Client: The target is the antitoxin HicB from Pasteurellaceae, with this sequence: MRYYPAVIHDHEKGGYWATFADEEKLTGVTQGEDLTELDEMLEDLLICNVKDYFDEDKYFPDPTEPKVGERLVAMSSQLEAKVLLNNERVKQGLTKKALGELAGLSAVEIGRILNPRYGSKIDAIEKVLIALGKPLKLSLG

The starting minibinder is: MTLGELLAKKAERPAERDPSLKPIMELFLQSLGGIDKMNKENQISALKHAIEVTKKRIEENKGTEKYEAYKGFLEVLQEVLKEVQ

Consultant: Every structure and effect here comes from comparing computed predictions, and none is measured.

Client: How does the mutant with R to I at position 57 fare against the target, compared with the starting design?

Consultant: It is predicted to fare far worse. The binder's R57, in helix 3, forms a salt bridge with the target's E24, whereas the mutant has no reliable placement on the target. A branched, nonpolar side chain is probably a poor neighbour for that carboxylate.

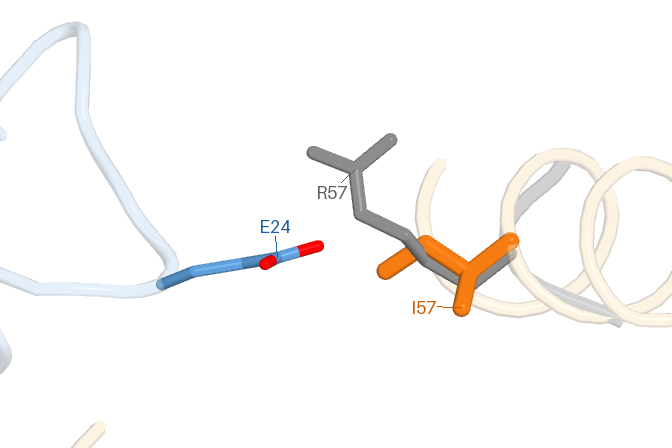
R to I at position 57, overlaid on the earlier design's pose near target E24, with the old side chain gray, the new one orange and target residues blue. Dashes in these pictures mark polar contacts in a single prediction; the text follows the consensus of the predictions, so the two can differ.

Client: Is S to A at position 31 predicted to gain or lose affinity?

Consultant: It is predicted to lose a great deal. The binder's S31, in helix 2, makes a backbone hydrogen bond with the target's G28, and with alanine no convincing complex emerges. Alanine has the same backbone groups, so that bond doesn't explain the loss. The missing hydroxyl may matter.

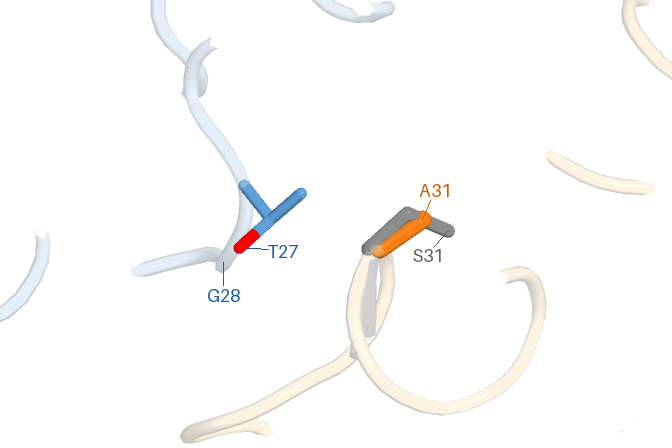
S to A at position 31, with target T27 and G28.

Client: Is the mutant with Q to K at position 30 expected to bind more or less avidly than the running best?

Consultant: More avidly, by prediction, so it becomes the running best. Like the glutamine, this helix 2 lysine rests against the target's T27 and bonds backbone to backbone with G28. It also forms salt bridges with the target's D52 and E56. Bringing a positive charge to this acidic patch probably accounts for the gain.

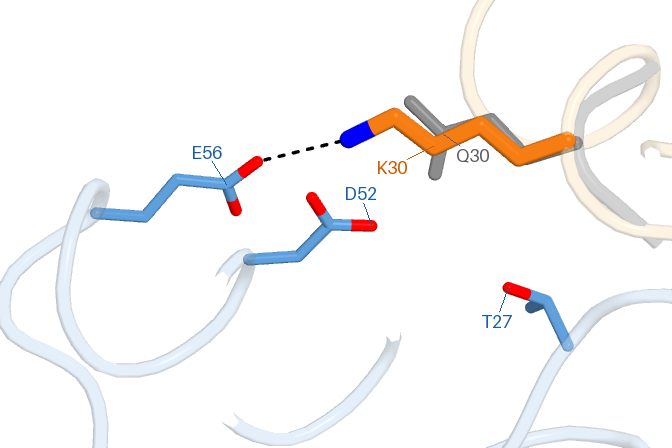
Q to K at position 30, with target T27, D52 and E56.

Client: How does S to T at position 45 fare?

Consultant: Far worse in the prediction. The binder's S45, in helix 3, lies against the target's W17 and hydrogen-bonds to it. With threonine, the binder's position becomes uncertain. The hydroxyl is still there, so I suspect the added methyl group crowds a snug site.

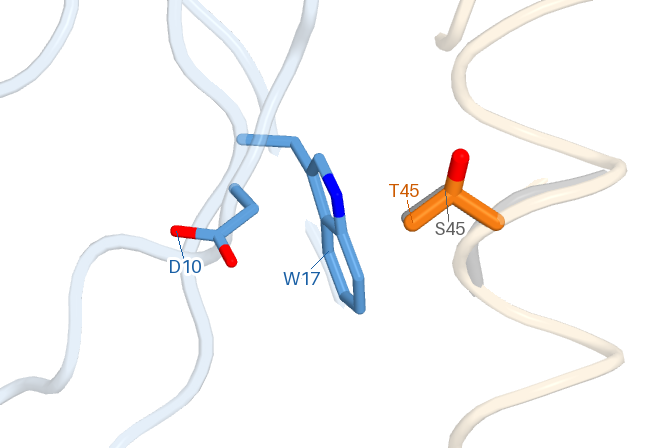
S to T at position 45, overlaid on the earlier design's pose near target D10 and W17.

Client: Would H to K at position 49 gain or lose predicted affinity?

Consultant: A large loss is expected. The binder's H49, a turn further along helix 3, sits against the target's H9 and W17 and hydrogen-bonds to E23. The lysine mutant finds no dependable arrangement. Its charge could suit E23, but a flexible chain presumably cannot replace a flat ring against aromatic neighbours.

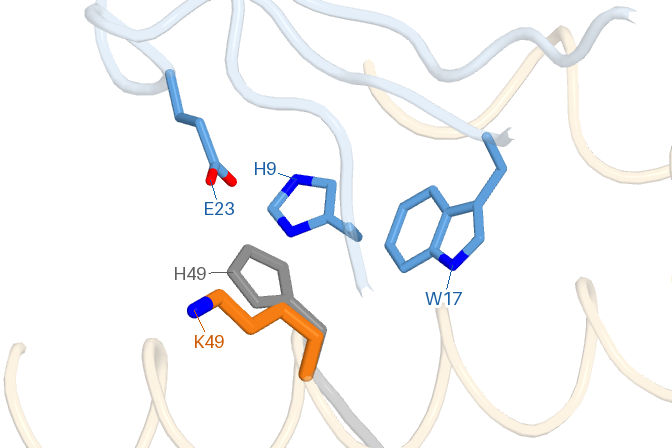
H to K at position 49, overlaid on the earlier design's pose near target H9, W17 and E23.

Client: Is the predicted binding more or less avid with S to Q at position 31?

Consultant: It is modelled as more avid, and the mutation joins K30 in the running best. The binder's new Q31 keeps serine's backbone bond to the target's G28 and adds no steady contact, so the contacts leave the gain unexplained. Together with the alanine result, it suggests a preference for a polar side chain here.

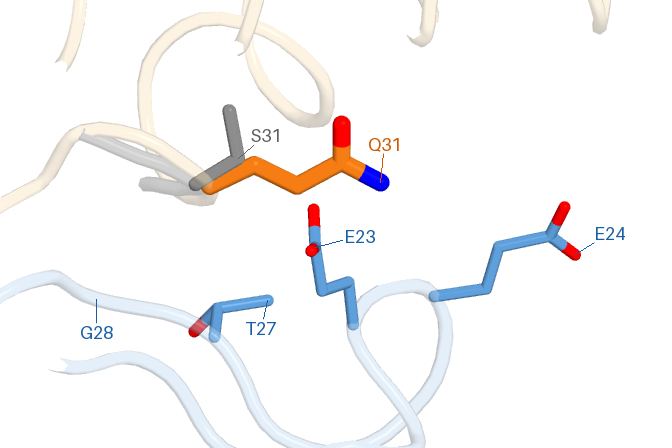
S to Q at position 31, with target E23, E24, T27 and G28.

Client: How does M to F at position 38 compare with the running best?

Consultant: It is predicted to fare much worse. The binder's M38, in the loop before helix 3, nestles against the target's W17, V29 and Q31. Phenylalanine keeps those partners and reaches T30, and new polar links appear elsewhere, including binder K66 to target E24. However, binder I35 leaves target V29, N42 leaves W17, and N39 loses its backbone hydrogen bond to the target's Q31. The rigid ring seems to unsettle neighbours that flexible methionine accommodates.

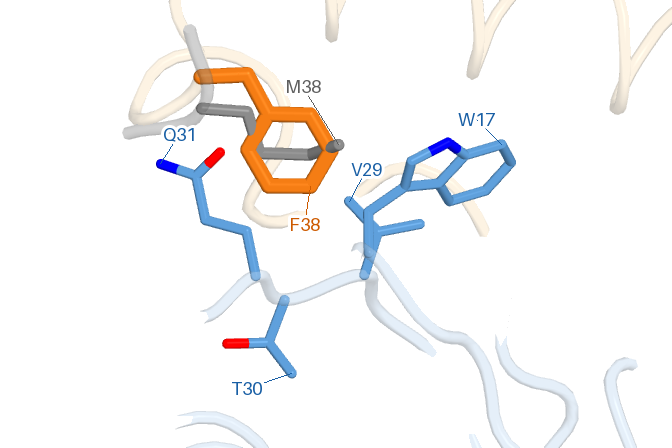
M to F at position 38, with target W17, V29, T30 and Q31.

Client: Is G to S at position 33 predicted to gain or lose affinity?

Consultant: It is predicted to gain, and the running best now carries K30, Q31 and S33. Either residue at this loop position makes a backbone hydrogen bond with the target's V29. Elsewhere, binder H49 settles against target E23, while binder K30 gives up its salt bridge to D52. Serine may help by restricting the loop's flexibility, though the contacts don't establish that.

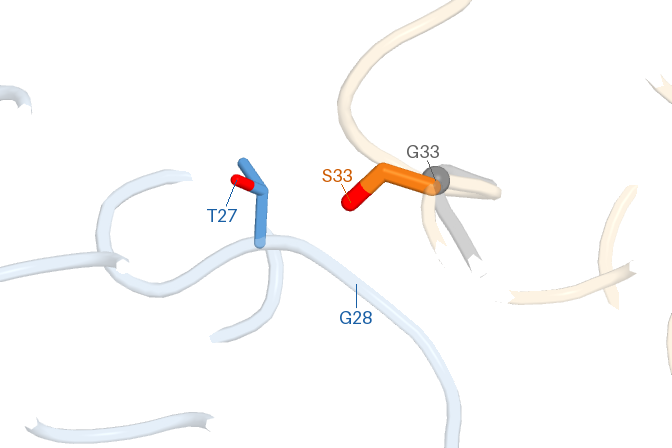
G to S at position 33, with target T27 and G28.

Client: Does L to H at position 32 make the modelled binding more or less avid?

Consultant: It is predicted to be about equally avid, so leucine stays. This helix 2 leucine only grazes the target's V29, while histidine makes fuller contact. Binder N42 gains a hydrogen bond to target Y16's backbone, and binder S45 meets target H11. Against that, binder K30 loses its bonds to G28 and E56, and I35 slips off V29. The changes appear to cancel.

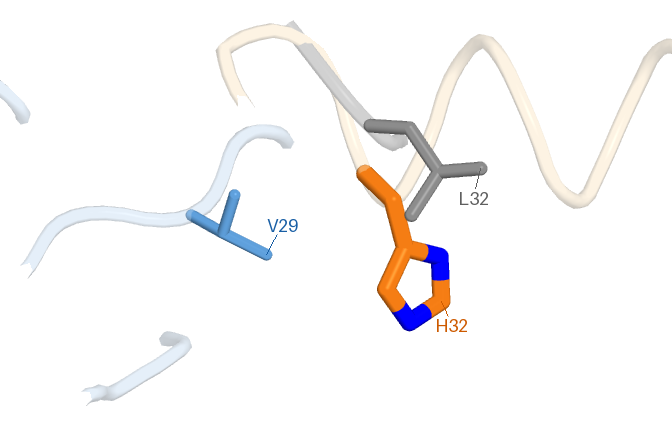
L to H at position 32, with target V29.

Client: How does P to V at position 14 fare?

Consultant: About equally in the prediction, and it isn't kept. Neither residue at this helix 1 position is in lasting contact with the target, which probably explains the indifference.

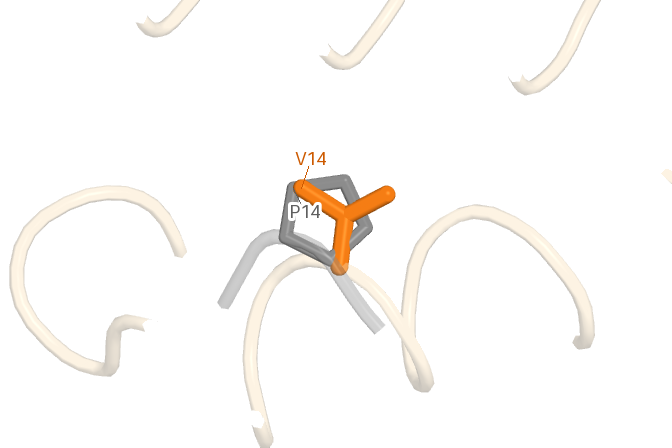
P to V at position 14, with no target residue near enough to draw.

Client: Would Q to L at position 31 be expected to gain or lose affinity?

Consultant: It is expected to lose affinity, so glutamine stays. Leucine retains the backbone bond to the target's G28 and adds contact with E23, but binder R57 loses both its packing and its salt bridge with E24. As with alanine, a nonpolar side chain seems ill suited beside this acidic loop.

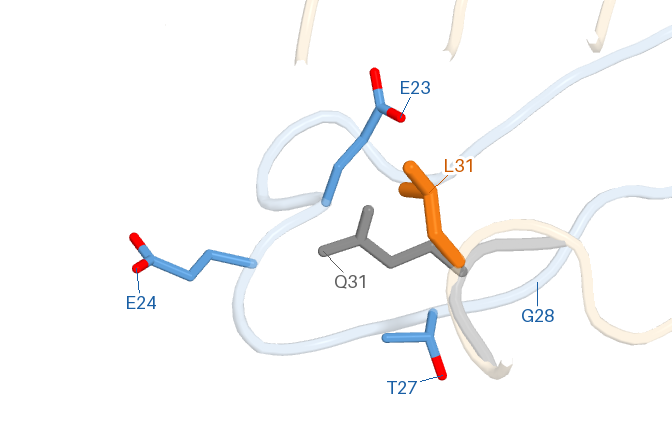
Q to L at position 31, with target E23, E24, T27 and G28.

Client: Is the mutant with A to S at position 46 predicted to be more or less avid?

Consultant: Far less avid, according to the prediction. Both residues touch the target's W17 from helix 3, and the only contact lost is binder I35 with target V29. That hardly explains so large a drop. Possibly it is costly to bury a hydroxyl against the tryptophan without a partner.

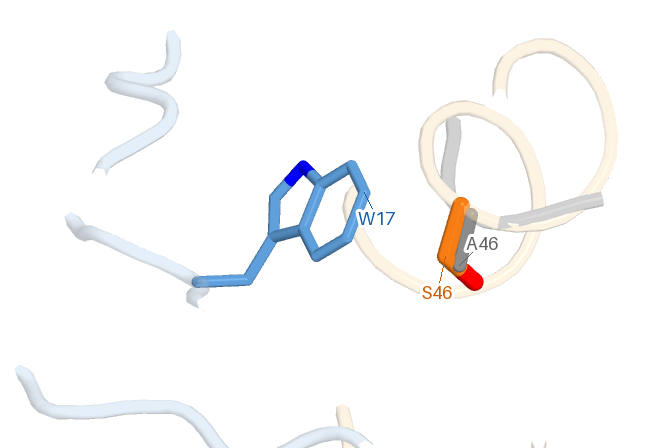
A to S at position 46, with target W17.

Client: How does E to K at position 26 fare?

Consultant: It is computed to fare about equally and is not carried forward. Neither side chain engages the target steadily from this part of helix 2. Comparison with K30 suggests that positive charge helps only where it reaches an acidic partner.

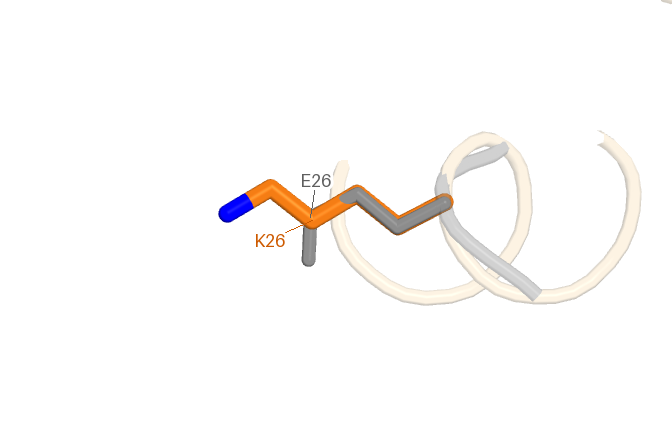
E to K at position 26, with no target residue near enough to draw.

Client: Is R to H at position 57 likely to gain or lose predicted affinity?

Consultant: Likely neither, so arginine remains. Histidine still lies against the target's E24 but lacks the salt bridge. Meanwhile, binder K30 regains its salt bridge to target D52 and loses its backbone bond to G28. The E24 salt bridge thus looks dispensable, and isoleucine's poor showing may instead reflect its branching or lack of polarity.

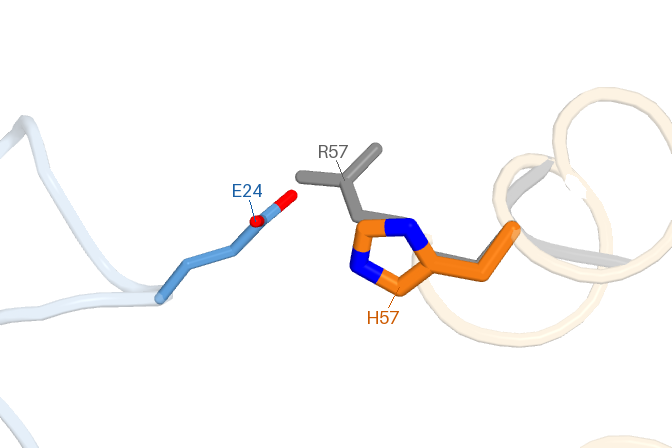
R to H at position 57, with target E24.

Client: Is the mutant with K to R at position 40 expected to bind more or less avidly?

Consultant: Equally avidly, as far as the prediction can tell, and lysine stays. The mutation preserves the charge at a helix 3 position where neither residue has a consistent target partner.

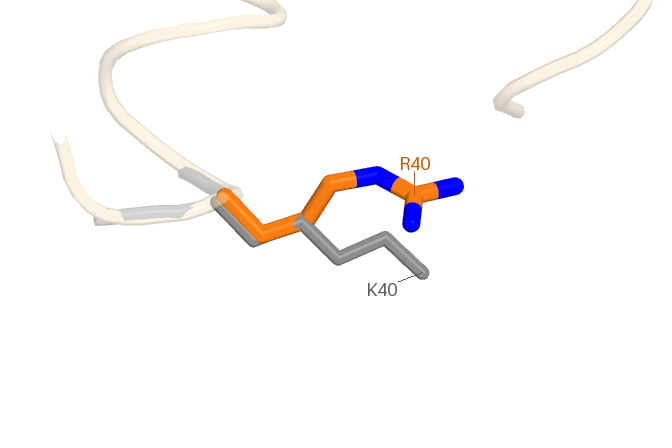
K to R at position 40, with no target residue near enough to draw.

Client: How does L to V at position 3 fare?

Consultant: It is predicted to fare about equally, so it isn't adopted. Neither residue holds a contact with the target from helix 1. Elsewhere, binder K30 recovers its salt bridge with target D52 and binder I35 leaves target V29, with no apparent net effect.

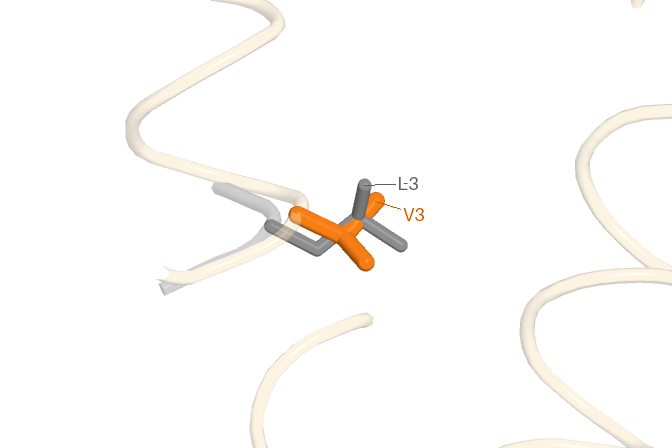
L to V at position 3, with no target residue near enough to draw.

Client: Which design is best overall?

Consultant: The one with Q to K at position 30, S to Q at position 31 and G to S at position 33. It is predicted to do far better than the start, with a confidently modelled interface. Its sequence is: MTLGELLAKKAERPAERDPSLKPIMELFLKQLSGIDKMNKENQISALKHAIEVTKKRIEENKGTEKYEAYKGFLEVLQEVLKEVQ

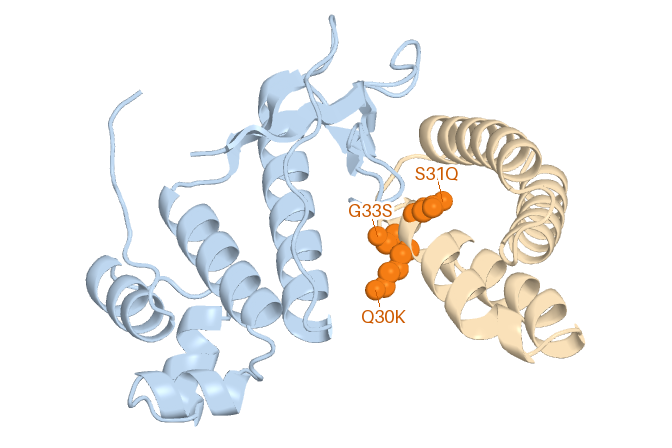
The whole final complex, with the target pale blue, the binder pale orange and side chains that differ from the start as orange spheres.

Client: What does this target want from a binder?

Consultant: The predictions favor a close fit around the target's W17. On the binder, that means a small hydrogen-bonding serine at 45, a small nonpolar alanine at 46, a histidine ring at 49 that also bonds to target E23, and a flexible methionine at 38. Binder I35, N39, E41 and N42 add contacts nearby, though their side chains are untested.

They also favor backbone hydrogen bonds from binder positions 30, 31 and 33 to the target's G28 and V29. The preferred side chains are lysine at 30, reaching the acidic patch at target E56, polar glutamine at 31, and serine over glycine at 33. Binder position 57 suits arginine or histidine beside target E24.

The predictions argue against extra bulk at binder positions 38 and 45, a hydroxyl at 46, lysine at 49, and nonpolar side chains at 31 and 57. The mutations tried at 3, 14, 26, 32 and 40 make little predicted difference.